# Editing a minibinder against a bacterial CENP-V/GFA domain protein

A surface that mixes aromatic rings, alanines and prolines with acidic and basic groups poses a double problem: a binder must cover nonpolar atoms while leaving the polar ones with partners or water. The site considered here, on a bacterial CENP-V/GFA domain-containing protein, was of this kind. All structures and outcomes were computed, and none was measured experimentally.

Target sequence: MSKQMKLTGRCLCGAVKFVGTANEPKVAACHCDMCRRWSSGPYFEVSCEDVVFDGEDSIAKFRSSDWAERGFCKKCGSNLFYHLFESSELQMAAGLLDDQSELHLSLQVFVDRKPPFYTLANATKTMTAAEVYAAYAQPPE

Starting minibinder, 91 residues: SKYNRPGNREKFIRDLKSLHRRFLEWRAAGHEKIEKEGKLQGLTEKEKQEAKKEIDKLFDKYFPLKIKKLLLKYFGIDSEVIVDEIIAALQ

Predicted starting complex, target first:
């Protein structure tokens, strides 16, 4: 079966639209402090390559760290993406997608930062903050 | 024999020192990144220490494996006791 998918989506008001490519129909949930402050809950993301926007003039960006920025629609406030500058991928907000029927929640990260008032019922792989930071570390050859 | 060639001891020592330096620098860089990113993310000191422990575990897992490869390459030795003695000598 093909693993690669074309995805389309839009912000709430429709001023920003996008098309992109995902290798798998997987959603990750990030429970970190920044994502929860930004989204009022976990940030549900789909990794997309080759993202092309329509309505780029309506995209505002916030550089949330030395290594990343977050995009949002300046007309309606919809969160659009998280972009780690070293990556060619954008982490698109899953709620923007026009068709969400094939998506699977497969991963939760920063689960030790998740507040106790909610729990996601899905059985998923989980990673603590420490495990996330270790996953980006690659020992020398 | 190929494991008793002139210069193999010197080459082993050179490569071991290079490997050790690279692992020390990698660990220090990993700890520094956790400190800076953890501060931005609001991690507590305890949470930062737990993340640093994960880096330390990777060091402890992979550094002995790389030493083992060097011993095999230059001496044909496959001994965890000798690997452990080398690590102790580097402390």
């Amino acid at each position: 079966m093909s693993k690669q998918m074309k995805l389309t989506g839009r912000c709430l008001c429709g001023a920003v639209k996008f098309v992109g490519t995902a290798n798998e129909p997987k959603v990750a949930a990030c429970h970190c402090d920044m994502c929860r402050r930004w989204s009022s809950g976990p940030y549900f993301e789909v990794s997309c390559e080759d993202v092309v926007f329509d309505g780029e003039d309506s995209i505002a960006k916030f550089r949330s760290s030395d290594w990343a920025e977050r995009g949002f629609c300046k007309k309606c406030g919809s969160n659009l993406f998280y972009h780690l500058f070293e990556s060619s991928e954008l982490q698109m907000a899953a709620g923007l997608l026009d068709d969400q029927s094939e998506l699977h929640l497969s991963l939760q990260v920063f689960v030790d930062r998740k507040p106790p008032f909610y729990t996601l019922a899905n059985a998923t792989k989980t990673m603590t903050a420490a495990e996330v930071y270790a996953a980006y570390a690659q020992p020398p050859e | 024999s190929k494991y008793n060639r002139p210069g193999n001891r010197e080459k082993f020592i050179r490569d071991l020192k290079s490997l050790h330096r690279r692992f020390l620098e990698w660990r220090a860089a990993g700890h520094e990144k956790i400190e800076k990113e953890g501060k931005l993310q609001g991690l507590t000191e305890k949470e930062k220490q737990e993340a640093k422990k994960e880096i330390d575990k990777l060091f402890d897992k992979y550094f002995p494996l790389k030493i083992k490869k060097l011993l095999l390459k230059y001496f044909g030795i496959d001994s965890e006791v000798i690997v452990d003695e080398i690590i102790a000598a580097l402390q």

The starting design had no reliably predicted position on the target. Each round compared an edited binder with the baseline, the best design up to that point.

Round 1. The predicted binding call for Glu37Asn + Gln41Phe was a loss. These helix 1 edits removed a charge and replaced an amide with an aromatic ring. Neither design could be placed reliably, so contacts did not explain the result, and the start remained the baseline.

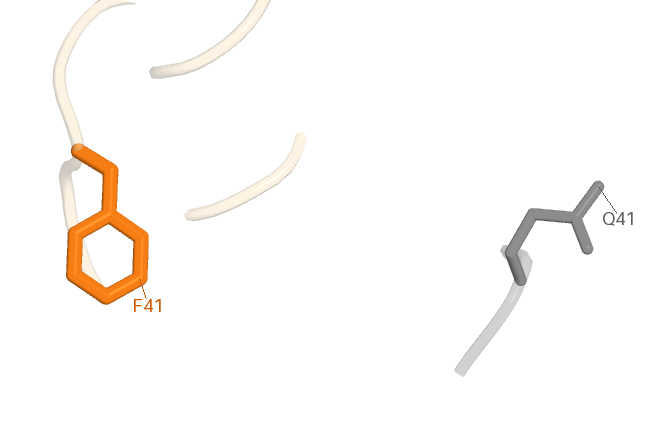
Gln41Phe, with the old binder laid onto the new pose, the old side chain gray and the new one orange; target residues, blue in close-ups, are too distant to appear. Only one of the repeated predictions is pictured each time, with dashes for its possible hydrogen bonds; some don't hold up in repeat predictions, and the text doesn't count them.

Round 2. The computed verdict on Lys66Arg was improved binding. The binder now took a definite position, with Arg66 of helix 2 hydrogen-bonding to the backbone of target Pro140 and resting against Glu141. Since the charge was unchanged, the gain probably came from the reach and hydrogen-bonding geometry of the guanidinium group. This variant became the baseline.

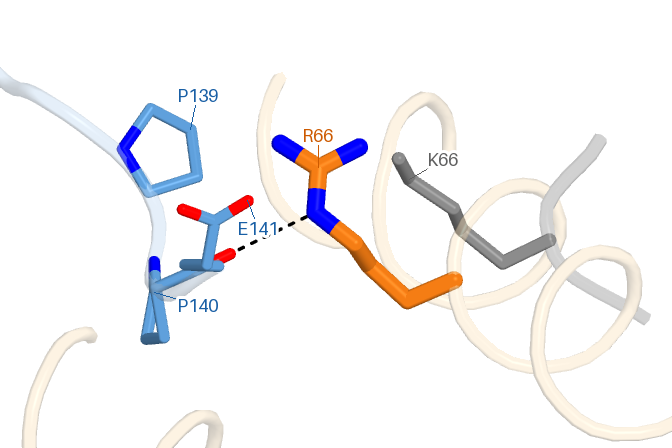
Lys66Arg beside target Pro139, Pro140 and Glu141.

Round 3. Upon Ile34Leu + Glu37Met, the complex was predicted to form less readily. Binder Ile34 had lain against target Tyr133, and binder Glu37 against Trp67 and Tyr133. The variant had no dependable placement and was dropped. Altered branching or lost polarity may have spoiled the fit to these rings.

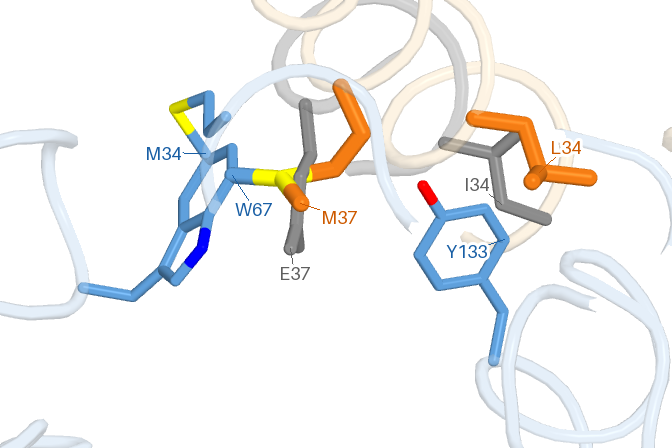
Ile34Leu + Glu37Met with target Met34, Trp67 and Tyr133.

Round 4. The modelled binding call for Phe23Val + Glu37Asp was a loss. Binder Phe23 had covered target Pro139 and Pro140, while binder Glu37 reached Trp67 and Tyr133. Both replacements were shorter and perhaps fell short of those partners, although the new pose was uncertain. The baseline stood.

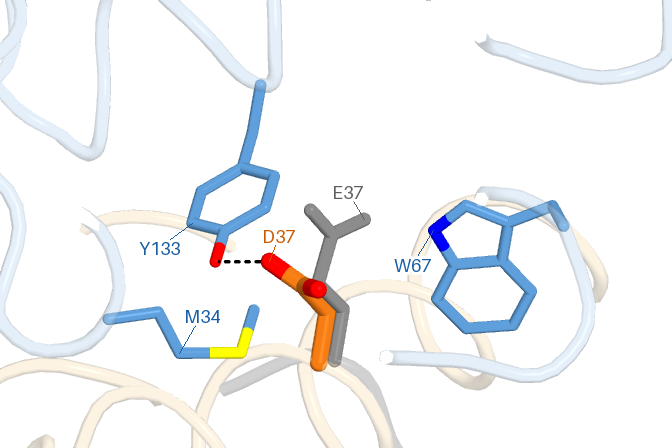
Glu37Asp with target Met34, Trp67 and Tyr133.

Round 5. The computed verdict on Glu47Asp + Ile55Glu was greatly worsened binding. Binder Glu47 had formed a salt bridge with target Arg113, close to the like charge of Asp112. Binder Ile55 had only grazed target Tyr133, Ala134 and Ala137. Shortening one acid or adding another near nonpolar groups could explain why no clear pose survived. Neither edit was kept.

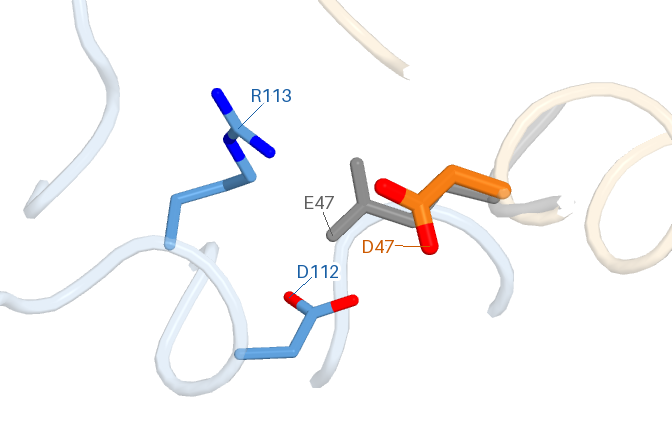
Glu47Asp laid onto the earlier pose, near target Asp112 and Arg113.

Round 6. Upon Ser1Gly + Arg5Lys, the complex was predicted to form about as readily. Neither loop position made persistent contact with the target before or after, and the baseline was retained.

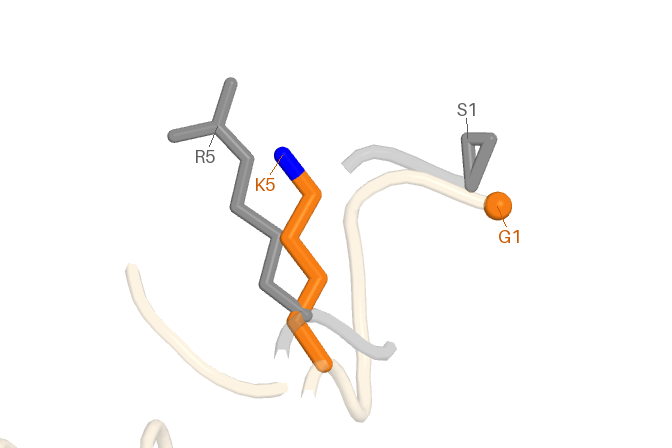
Ser1Gly + Arg5Lys, with the old binder laid onto the new pose and no target residue near enough to draw.

Round 7. The predicted binding call for Glu47Pro was a loss. Proline removed the charge near target Asp112 but could not pair with Arg113, and its ring may have strained helix 2. The placement became unreliable, and the edit was discarded.

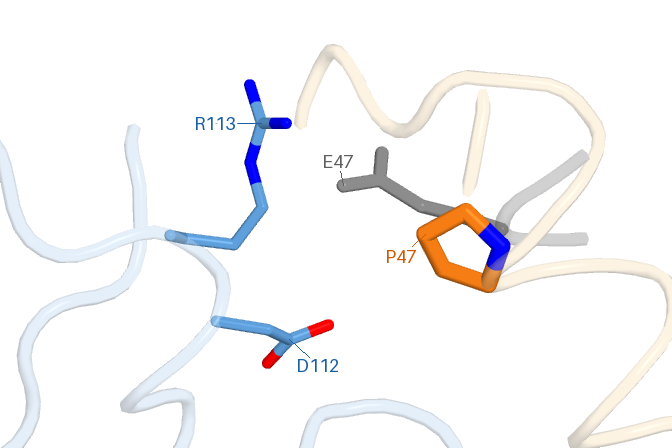
Glu47Pro beside target Asp112 and Arg113.

Round 8. The modelled verdict on Glu47Tyr + Arg66Lys was greatly worsened binding. The binder gave up both the acid that paired with target Arg113 and the arginine that bonded to Pro140, and it had no settled pose. Reversing round 2 probably contributed, but the effect of tyrosine was not isolated. The baseline stood.

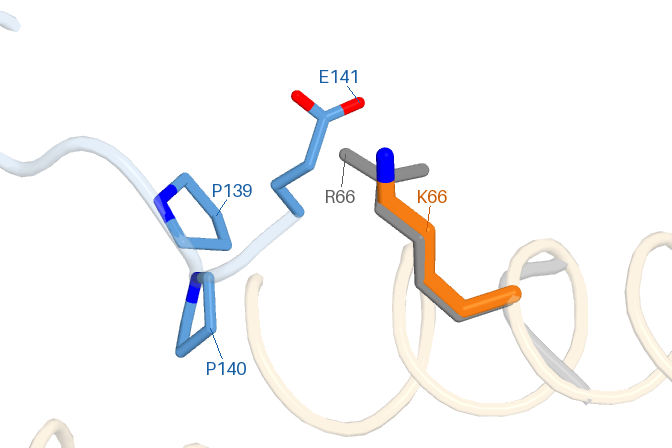
Arg66Lys laid onto the earlier pose, near target Pro139, Pro140 and Glu141.

Round 9. Upon Arg22Ile + Trp26Ser, the complex was predicted to form far less readily. Binder Trp26 had spanned target Ala137 through Pro140 and hydrogen-bonded to the Gln138 backbone. Binder Arg22 had touched Pro140 and bonded to the Glu141 backbone. Losing the broad indole ring plausibly left this target loop poorly held. The variant could not be placed with confidence and was dropped.

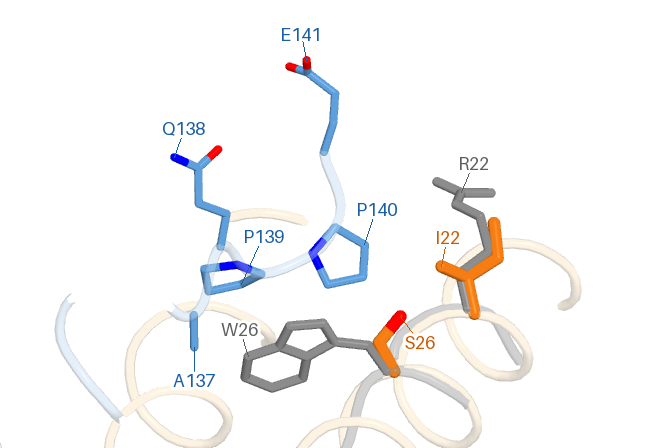
Arg22Ile + Trp26Ser laid onto the earlier pose, along target Ala137 through Glu141.

Round 10. The computed binding call for Leu40Glu + Glu54Met was essentially no change. Binder position 40 still touched target Ser65, and Met54 added target Glu131 to the existing contacts with Ala130 and Ala134. Elsewhere, binder Lys33 left target Trp67 and binder Gln41 left target Met34, perhaps offsetting that addition. The edits were not adopted.

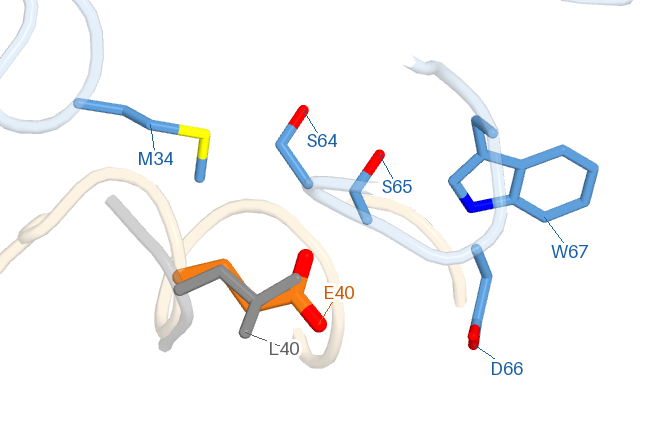
Leu40Glu with target Met34 and Ser64 through Trp67.

Round 11. The predicted verdict on Phe23Ile + Trp26Ile was greatly worsened binding. Both binder rings had lain against target Pro139 and Pro140, and without them no reliable pose emerged. Isoleucine offers neither a flat face nor the indole's hydrogen bond donor, which suggested that hydrophobicity alone was insufficient. The baseline kept its rings.

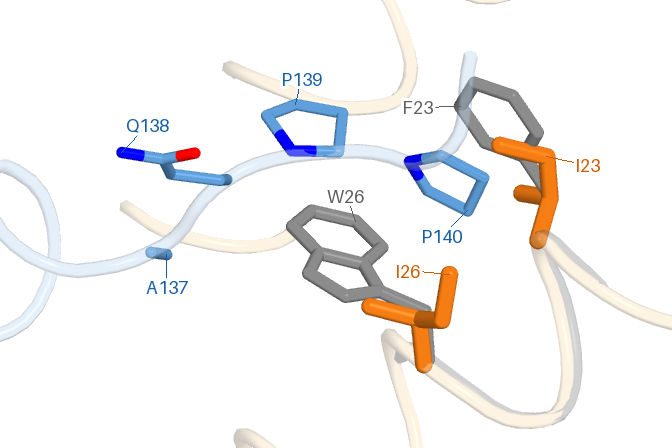
Phe23Ile + Trp26Ile laid onto the earlier pose, along target Ala137 through Pro140.

Round 12. Upon Glu47Gln + Lys48Val, the complex was predicted to form far more readily. Binder Gln47 gave up the salt bridge to target Arg113 but hydrogen-bonded to the side chain and backbone of Asp112. Binder Lys33 and Gly38 gained contacts with target Tyr133, while binder Glu37 shifted from that ring to target Ser65. Replacing repulsion with hydrogen bonds was the likely benefit, though Val48, which like Lys48 lacked a lasting target contact, could have helped indirectly. Both edits entered the baseline.

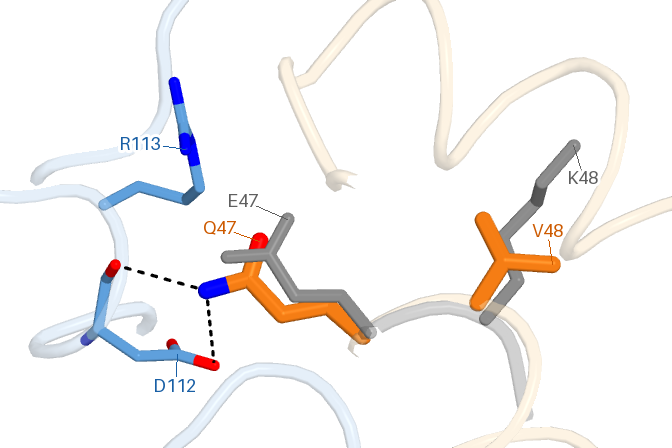
Glu47Gln + Lys48Val with target Asp112 and Arg113.

Round 13. The modelled binding call for Arg66Pro was a large loss. Arginine had bonded to the target's Pro140 backbone and, in this baseline, formed a salt bridge with Glu141. Proline held neither and may also have distorted helix 2. Binder Glu54 gained contact with target Ala130, but binder Glu37 and Gly38 lost their hydrogen bonds to target Ser65 and Tyr133, respectively. Arg66 stayed.

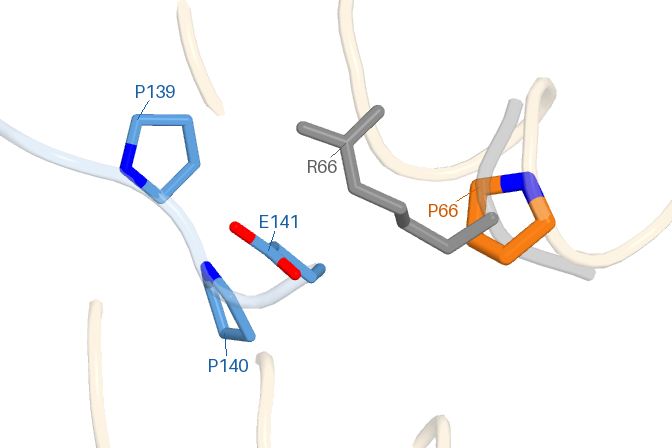
Arg66Pro with target Pro139, Pro140 and Glu141.

Round 14. The computed verdict on Leu40Lys + Leu58Ile was roughly steady binding. Binder Lys40 preserved the contact with target Met34 and added a hydrogen bond to the Ser64 backbone. Binder Ile58 still met target Ala134 and also reached Pro139. The added contacts brought no evident advantage, and the baseline was unchanged.

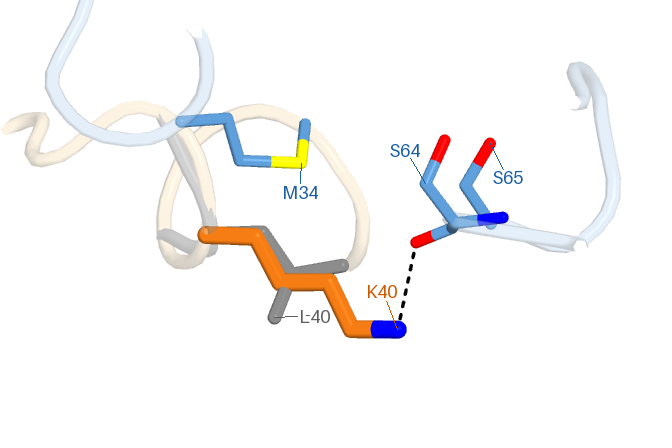
Leu40Lys beside target Met34, Ser64 and Ser65.

Round 15. Upon Arg22Lys + Gly42Ile, the complex was predicted to form far less readily. Binder Arg22 had engaged target Pro140 and Glu141, and the backbone of binder Gly42 had hydrogen-bonded to target Arg113. A branched residue may not have suited the loop shape that glycine allowed, although the edits were not separated. The variant lacked a trustworthy pose and was set aside.

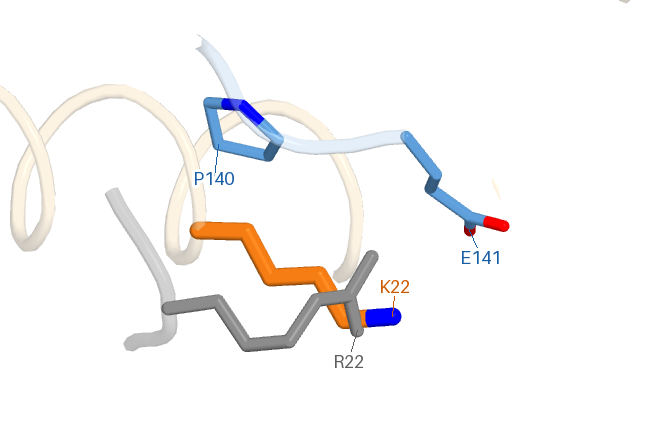
Arg22Lys beside target Pro140 and Glu141.

Round 16. The predicted binding call for Arg22Asn was little or no change. Asparagine still touched target Pro140 but lost the hydrogen bond to the Glu141 backbone. That bond therefore seemed dispensable, pointing tentatively to Trp26Ser and Gly42Ile as the costlier edits in rounds 9 and 15. The baseline kept Arg22.

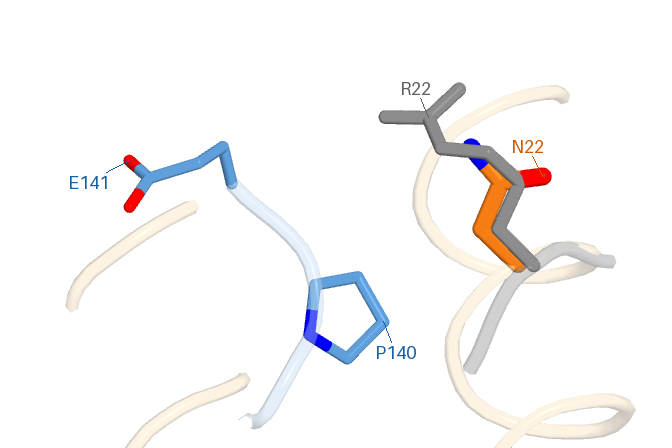
Arg22Asn beside target Pro140 and Glu141.

Round 17. The modelled verdict on Gly30Gln + Glu54Ala was improved binding. Binder Gln30 reached target Ala137, where glycine had made no lasting contact. Binder Glu54 had rested on target Ala134, whereas Ala54 only brushed Ala130 and Ala134. The new contact, a steadier helix 1 or less charge beside nonpolar groups could each have contributed. Both edits were carried forward.

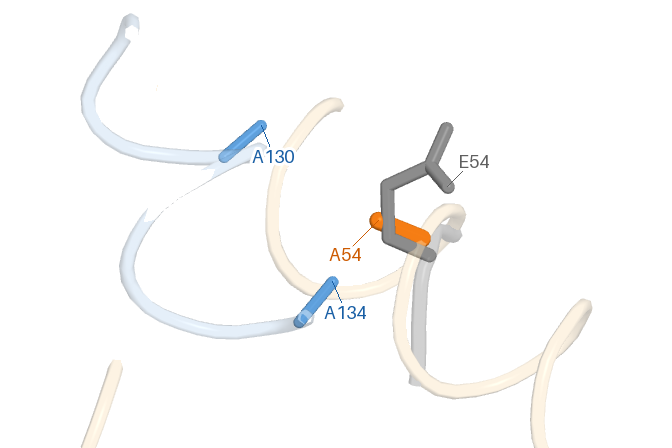
Glu54Ala with target Ala130 and Ala134.

The best design overall carried Gly30Gln + Glu47Gln + Lys48Val + Glu54Ala + Lys66Arg. Its predicted binding was far better than that of the start, and its interface was modelled with confidence.

Final sequence: SKYNRPGNREKFIRDLKSLHRRFLEWRAAQHEKIEKEGKLQGLTEKQVQEAKKAIDKLFDKYFPLRIKKLLLKYFGIDSEVIVDEIIAALQ

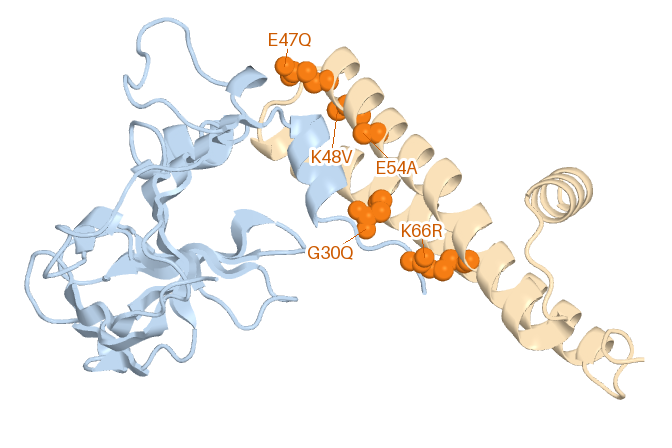
The whole final complex, with the target pale blue, the binder pale orange and side chains that differ from the start as orange spheres.

The predictions favored a binder that held the target's Ala137 to Glu141 loop with aromatic rings at positions 23 and 26 and arginine at 66. Opposite target Asp112 and Arg113, they favored a neutral amide at binder position 47, tested together with Val48, and retention of Gly42. Between these regions, the best design kept Ile34, Glu37 and Gln41 against the target's Met34, Ser65, Trp67 and Tyr133, and it faced the target's alanines with Gln30 and Ala54. Binder positions 1, 5, 22, 40 and 58 tolerated at least some substitution.

The predictions disfavored lysine at 66 and proline at either 47 or 66. On the less direct evidence of paired edits, they also argued against removing the aromatic rings, replacing Glu37, adding bulk at 42, or placing an acid at 47 or 55.